Substitutions in a nanobody against Diospyros lotus TPD1 protein homolog 1-like

Target, TPD1 protein homolog 1-like (possibly a single domain): MATIIKLLSLQLALSLYLLGQGRSDDYECRGVPGEITIGQAMTGKLVKGKPEWTVTFSNPCYCNQLHISVTCAGFKTVEKINPRALAIAGDGKCLLADDGAIHPHDSFSFNYAWDRPYPFKIADAIVACS

Starting nanobody: QVQLQESGGGLVQAGGSLRLSCAGSGRSSNFRYMAWFRQAPGKEREFVSSIDESGDRTVYRDSVKGRFTIARDNAANAVYLQMNSLKPEDTAVYYCAAAKRYGEFPYWGQGTQVTVSS

Here is the predicted structure of the unmutated complex.
Amino acid sequence: MATIIKLLSLQLALSLYLLGQGRSDDYECRGVPGEITIGQAMTGKLVKGKPEWTVTFSNPCYCNQLHISVTCAGFKTVEKINPRALAIAGDGKCLLADDGAIHPHDSFSFNYAWDRPYPFKIADAIVACS
Amino acid sequence: QVQLQESGGGLVQAGGSLRLSCAGSGRSSNFRYMAWFRQAPGKEREFVSSIDESGDRTVYRDSVKGRFTIARDNAANAVYLQMNSLKPEDTAVYYCAAAKRYGEFPYWGQGTQVTVSS
């Protein structure tokens, strides 16, 4: 059952790829800031009376995601964040991770504390396949 | 049109150093990202290192981290790769690449050969 579903999904993806006239073999990975997935969950702890959140950025792609930045205008936290995890870049953007990279099938996380989860979005990323 | 030209390749013994240069010409003065890739015979091209517009944010493939250093000179419209402690495994054609915006690297040089003998 899982094998048949995988085969049908692959055939559909190939057909849509050809119809779209996108001729890249790494279609899911090409230059789309939304290729990195973002999940958030409460840890169950309070920090200075605010809920603590873990935010996780995941690269499901087989290409490197480099020089990643996120939107962070108005981001607030009572829990200090390591500047190597999130650093202000200007223009309402923050640089993600120390070298700005999430390698294939890897993820990166940090914690912060505020009343509500901040709605991070990927602003910029560059793709390096292979 | 935009042109990238690599130089500085050559033959070197293991443990040696080389410095690659890449200069852009034409309408290439506003690259946001510059990078080095390499391709060994019979292998796929692979990422080596990249640098952003500021020159402060660099990324390295794990196998070269600590040995290679990328730098750029925006006034000269150039990117450099200082390669130290070279190994035979570093033997490849090295390609300069550049991008003006997010996504993939659309601009590529012709490549420069680096050969590291044991």
């Amino acid at each position: 059952m899982a094998t048949i579903i995988k085969l049908l999904s692959l055939q559909l993806a190939l057909s849509l790829y050809l119809l779209g006239q996108g001729r890249s073999d790494d279609y899911e990975c090409r230059g789309v800031p939304g290729e990195i997935t973002i999940g958030q969950a409460m840890t169950g702890k309070l920090v200075k009376g605010k809920p603590e959140w873990t935010v996780t950025f995941s690269n499901p792609c087989y290409c490197n995601q480099l020089h990643i930045s996120v939107t962070c205008a108005g981001f607030k936290t009572v829990e200090k964040i390591n500047p190597r995890a999130l650093a202000i870049a200007g223009d309402g953007k923050c640089l993600l991770a120390d070298d700005g990279a999430i390698h294939p099938h890897d993820s990166f996380s940090f914690n912060y504390a505020w009343d509500r989860p901040y709605p991070f979005k990927i602003a910029d990323a560059i793709v390096a396949c292979s | 049109q935009v042109q990238l030209q690599e130089s500085g390749g050559g033959l070197v013994q293991a443990g040696g150093s080389l410095r690659l240069s890449c200069a852009g010409s034409g309408r290439s003065s506003n690259f946001r990202y510059m990078a080095w890739f390499r391709q060994a015979p019979g292998k796929e091209r692979e990422f080596v290192s990249s640098i952003d517009e500021s020159g402060d944010r660099t990324v390295y493939r794990d196998s070269v981290k600590g040995r290679f250093t990328i730098a750029r000179d925006n006034a000269a419209n150039a990117v450099y790769l200082q390669m130290n402690s070279l190994k035979p495994e570093d033997t490849a054609v090295y390609y300069c690449a550049a991008a003006k915006r997010y996504g993939e690297f659309p601009y590529w040089g012709q490549g420069t050969q680096v050969t590291v003998s044991s």

The site comprised target residues Ala123 to Ser130, which include a hydrophobic strand, together with loop residues Cys29 to Gly31 and a patch formed by Asn64, Leu66, His67, Leu95, Asp99 and Ala101. Numbering is sequential along each chain and follows no antibody scheme. Nothing here was measured; all structures and effects on binding were predicted.

In CDR3 of the starting binder, the Gly103 backbone hydrogen-bonded to those of target Ala125 and Val127, while Tyr102, Glu104 and Phe105 met target Asp124, Arg30 and Ile126, respectively. Binder Tyr33, Ser50 and Asp52 gathered around target His67, and framework Phe37 and Phe47 lay against target Ala128. This design served as the first lead.

Trial 1. Arg57Ser with Gly103Pro, when compared with the starting design, produced looser predicted binding. Binder Arg57, in CDR2, had rested on target Leu95, and the variant could not be placed reliably. Proline lacks an amide hydrogen and may have disrupted the backbone pairing made by Gly103, but neither substitution was tested alone.

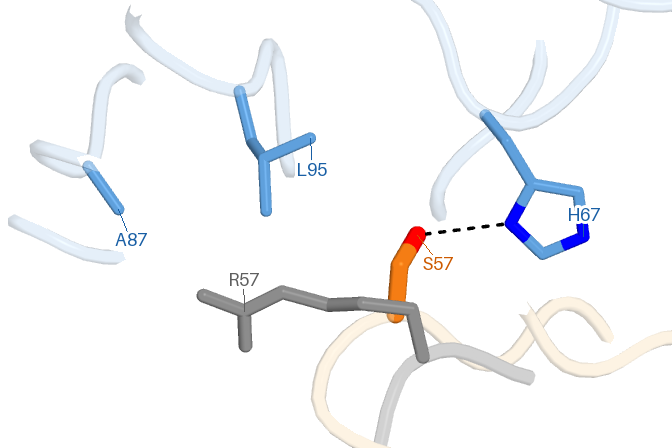
Arg57Ser, with the old side chain in gray, the new in orange, and target His67, Ala87 and Leu95 in blue. Here and below, any dashes link polar atoms that lie close in one sampled model; the discussion ignores those that don't recur across predictions.

Trial 2. Asp52Ala and Arg57Lys were modeled together, and they appeared to impair binding. The original CDR2 residues had contacted target His67 and Leu95, respectively, and no dependable arrangement emerged for their replacements. Both side chains became shorter, so packing may have suffered at either position.

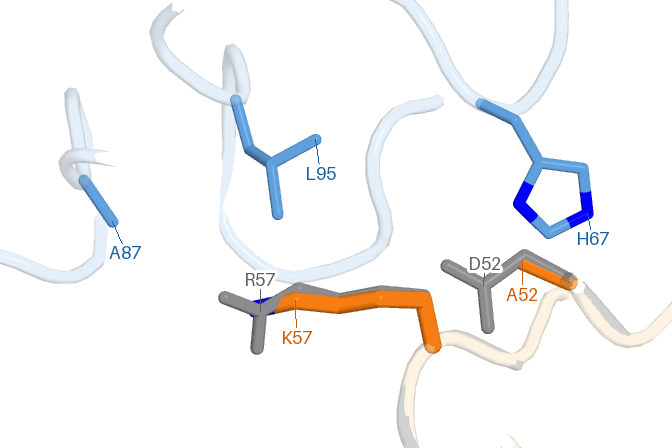
Asp52Ala and Arg57Lys, overlaid on the earlier pose, with target His67, Ala87 and Leu95.

Trial 3. Carrying Glu104Lys, the binder was predicted to bind better than the current lead, and replaced it. The CDR3 glutamate had formed a salt bridge with target Arg30, whereas lysine only grazed target Arg30, Gly31 and Val127. The salt bridge was evidently dispensable, although the contacts did not explain the gain.

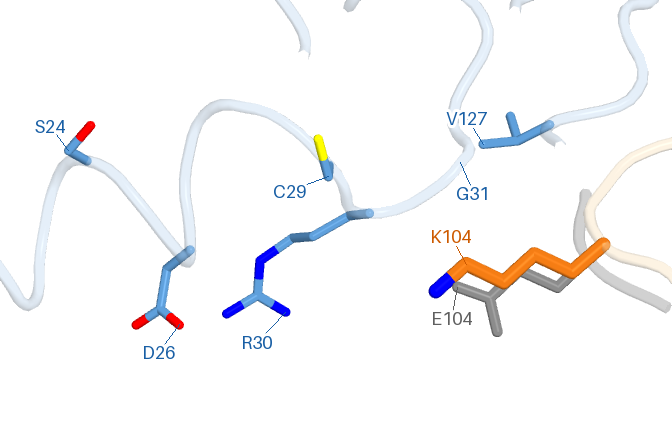
Glu104Lys with target Asp26, Cys29, Arg30, Gly31 and Val127.

Trial 4. The Ser29Ala and Asn30Asp variant was predicted to bind the target about as well as the current lead, and was not kept. Neither CDR1 position made a persistent target contact before or after, which probably explains why losing a hydroxyl and adding a charge mattered little.

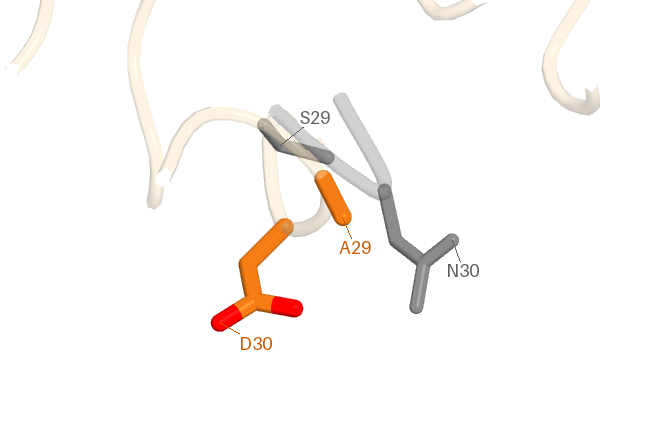
Ser29Ala and Asn30Asp, with no target residue near enough to be drawn.

Trial 5. Arg32Asn with Ser50Leu, when compared with the current lead, produced much looser predicted binding. Binder Arg32, in CDR1, had only brushed target Asp124, whereas Ser50, in CDR2, had sat against target His67 and hydrogen-bonded to it. The variant's position was uncertain. Leucine is bulkier than serine and cannot supply that bond, but its effect was not separated from that of Arg32Asn.

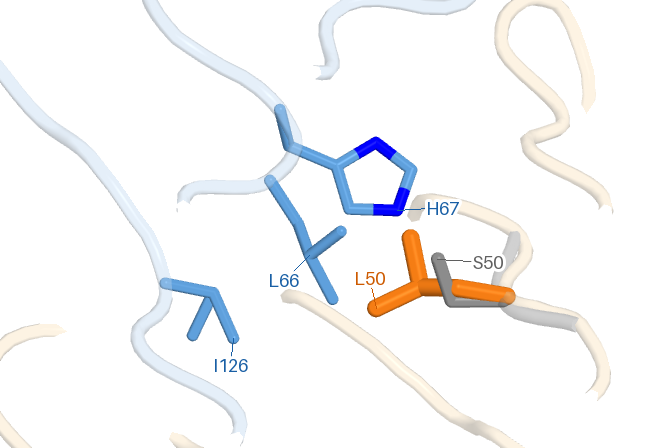
Ser50Leu, overlaid on the earlier pose, with target Leu66, His67 and Ile126.

Trial 6. Tyr102Asp was modeled, and it appeared to enhance binding, so it was carried forward. Like tyrosine, the CDR3 aspartate lay against target Asp124 and Ala125, although it brought two negative charges close together. Binder Arg32 meanwhile gained a salt bridge to Asp124. The smaller side chain may have let the arginine approach and offset the repulsion.

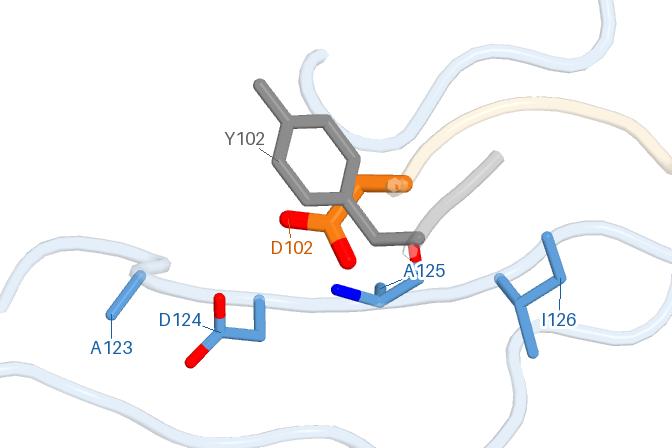
Tyr102Asp with target Ala123, Asp124, Ala125 and Ile126.

Trial 7. Carrying Lys104Arg, the binder was predicted to bind like the current lead, and lysine was retained. Lysine had rested on target Gly31 in that lead, while arginine hydrogen-bonded to the backbones of target Arg30 and Gly31. The new bonds brought no evident advantage, suggesting that either long, basic side chain suited this loop.

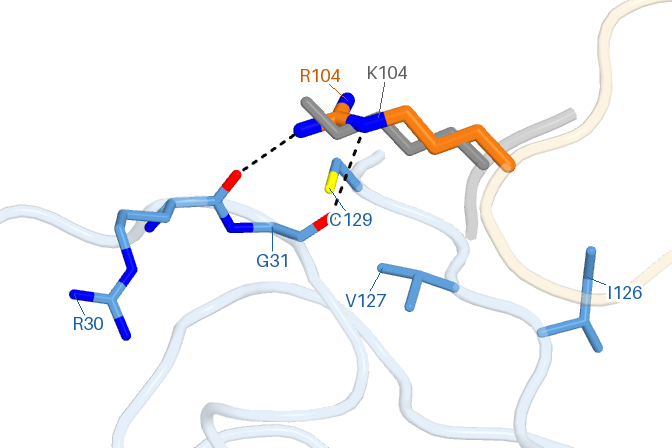
Lys104Arg with target Arg30, Gly31, Val127 and Cys129.

Trial 8. The Ser50Asn variant was predicted to bind the target far worse. Serine had hydrogen-bonded to target His67, and no reliable complex was obtained with asparagine. Because asparagine can also form hydrogen bonds, polarity alone seemed insufficient. A tight space beside His67 would fit both this result and the earlier variant containing leucine.

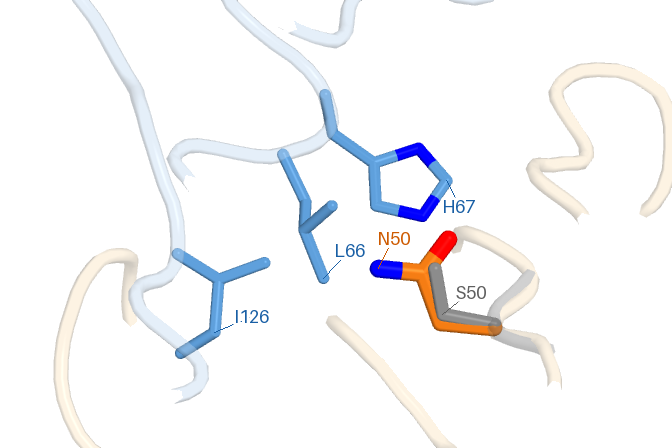
Ser50Asn, overlaid on the earlier pose, with target Leu66, His67 and Ile126.

Trial 9. Val59Asn, when compared with the current lead, produced much looser predicted binding. The CDR2 valine had contacted target Ala101. Asparagine instead met target Leu66 and hydrogen-bonded to target His67 and the Asp99 backbone. These bonds may not have repaid the cost of removing water from a polar amide in a partly nonpolar patch.

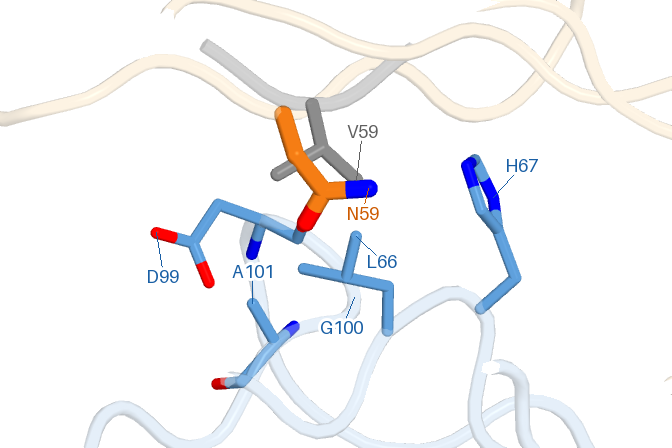
Val59Asn with target Leu66, His67, Asp99 and Ala101.

Trial 10. The substitution modeled was Tyr33His, and it appeared to impair binding. Both rings at this CDR1 position lay against target His67 and Ile126, so a change of partners did not account for the loss. The smaller, more polar imidazole may have covered them less effectively.

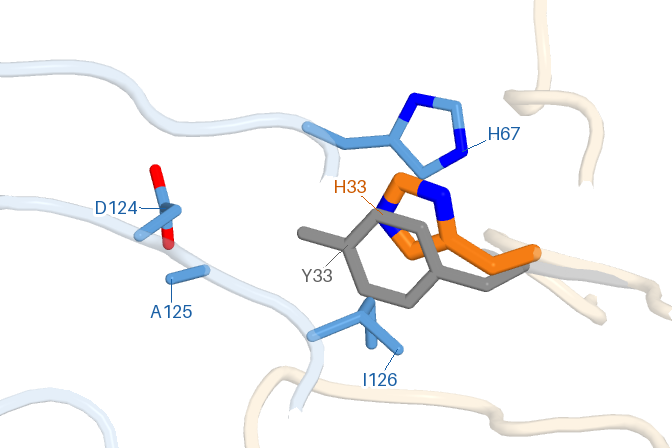
Tyr33His with target His67, Asp124, Ala125 and Ile126.

Trial 11. Carrying Val59Ala, the binder was expected to bind like the current lead, which stayed unchanged. Where valine had packed against target Ala101, alanine only skimmed it and target Leu66, His67 and Asp99. Elsewhere, binder Phe47 gained contact with target Asn64, and binder Tyr60 a backbone hydrogen bond to target His103, possibly compensating for the lighter packing.

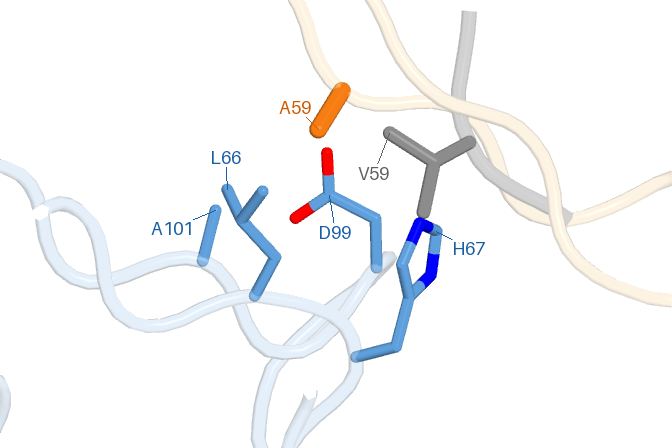
Val59Ala with target Leu66, His67, Asp99 and Ala101.

Trial 12. The Val59His variant was predicted to bind the target far worse. It could not be positioned with confidence, so what replaced the valine contact with target Ala101 was unknown. Given the results for alanine and asparagine, histidine was probably too large, too polar or both.

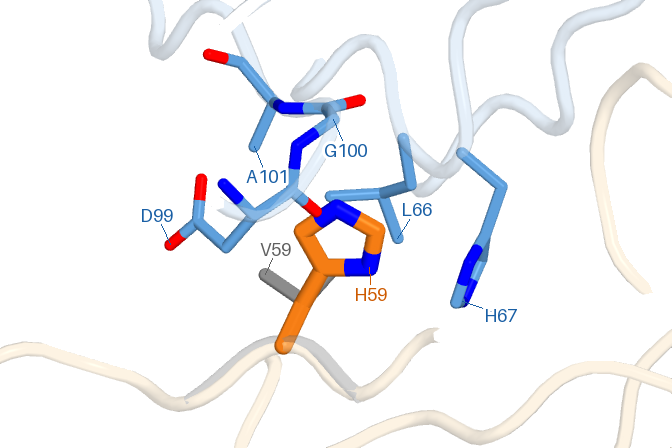
Val59His, overlaid on the earlier pose, with target Leu66, His67, Asp99 and Ala101.

Trial 13. Tyr33Leu with Arg57Pro, when compared with the current lead, produced much looser predicted binding. The pair removed the ring that had covered target His67 and Ile126 and the long side chain that had reached target Leu95, and left no trustworthy pose. Proline may also have distorted CDR2, but the loss could not be assigned to either substitution.

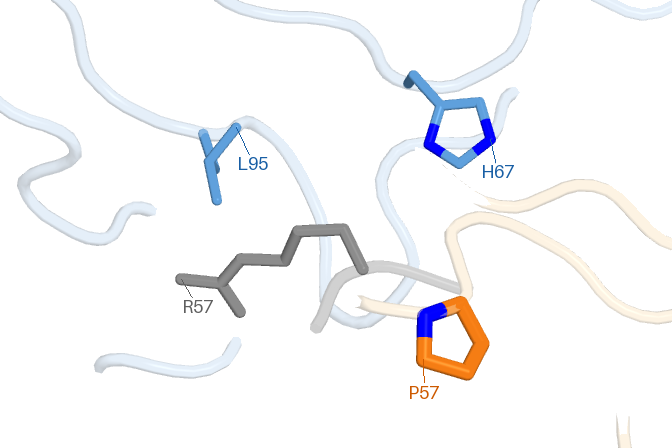
Arg57Pro, overlaid on the earlier pose, with target His67 and Leu95.

Trial 14. Tyr33Arg and Val59Gln were modeled together, and they appeared to impair binding severely. Charged or polar groups replaced side chains that had touched nonpolar target Ile126 and Ala101, and the new contacts could not be established. Either substitution may have contributed, since both positions had been sensitive to single changes.

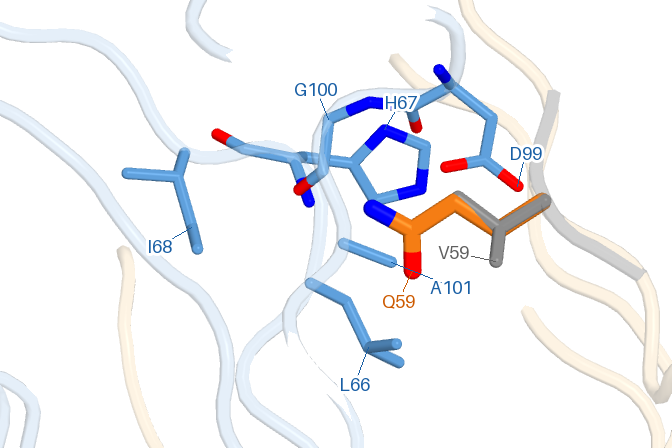
Val59Gln, overlaid on the earlier pose, with target Leu66, His67, Asp99 and Ala101.

Trial 15. Carrying Arg32Lys and Arg101Thr, the binder was predicted to bind better than the current lead, and both were kept. Binder Lys32 preserved the salt bridge to target Asp124, and position 101, in CDR3, remained in marginal contact with target Ile126. The new contacts arose further along CDR3: Gly103 paired its backbone with that of target Gly31, and Lys104 hydrogen-bonded to the target Cys29 backbone and lay against target Arg30. The loop may have settled more closely on the target, though neither substitution could be credited alone.

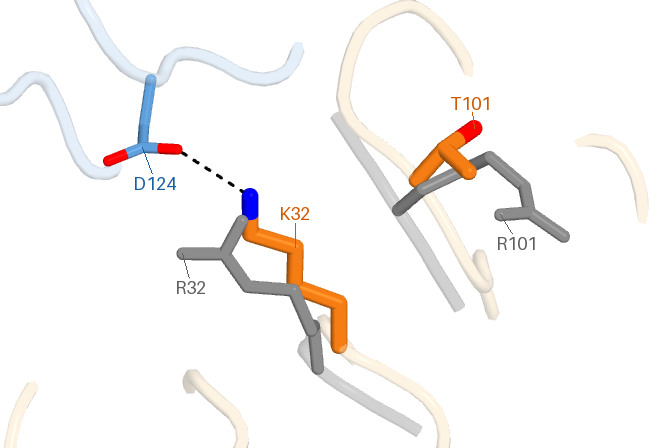
Arg32Lys and Arg101Thr with target Asp124.

Trial 16. The Tyr33Glu variant was predicted to bind the target far worse. No convincing placement was found once the ring against target His67 and Ile126 was gone. Glutamate offers little nonpolar surface, and its charge was probably poorly suited to the neighborhood of an isoleucine.

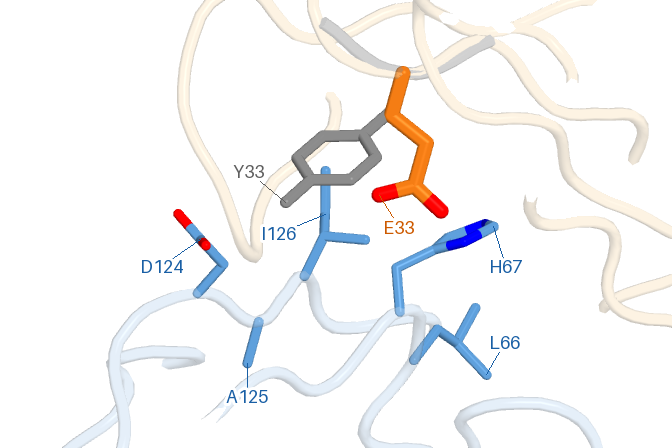
Tyr33Glu, overlaid on the earlier pose, with target His67, Asp124 and Ile126.

The best design overall came from trial 15 and carried Arg32Lys, Arg101Thr, Tyr102Asp and Glu104Lys. It was predicted to bind far better than the starting nanobody, and its interface was modeled with moderate confidence.

Final nanobody: QVQLQESGGGLVQAGGSLRLSCAGSGRSSNFKYMAWFRQAPGKEREFVSSIDESGDRTVYRDSVKGRFTIARDNAANAVYLQMNSLKPEDTAVYYCAAAKTDGKFPYWGQGTQVTVSS

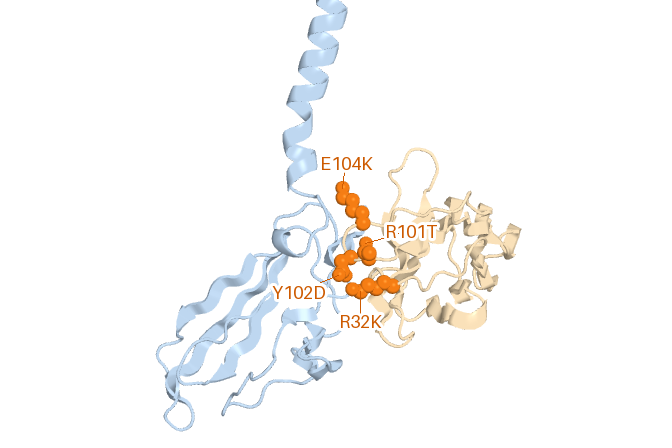
The final complex, with the target in pale blue, the binder in pale orange and the substituted side chains as orange spheres.

The predictions favored a CDR3 whose backbone paired with target Gly31, Ala125 and Val127 through binder Gly103, with binder Phe105, Phe37 and Phe47 covering target Ile126, Ala128 and Leu66. The phenylalanines were never varied, and the glycine only in a pair, so their roles rested mainly on contacts. Nearby in the binder, lysine or arginine was preferred to glutamate at 104, and aspartate to tyrosine at 102. Lys32, bridging to target Asp124, was favored in combination with Thr101.

Around target His67, the predictions favored keeping the binder's original residues: the large aromatic tyrosine at 33, the small hydrogen-bonding serine at 50, and a small nonpolar side chain at 59, where alanine matched valine. They argued against histidine or glutamate at 33, added bulk at 50, and larger or polar residues at 59, even where these formed extra hydrogen bonds. Replacing binder Asp52, Arg57 or Gly103 also accompanied weaker predicted binding, but only double substitutions supported that caution.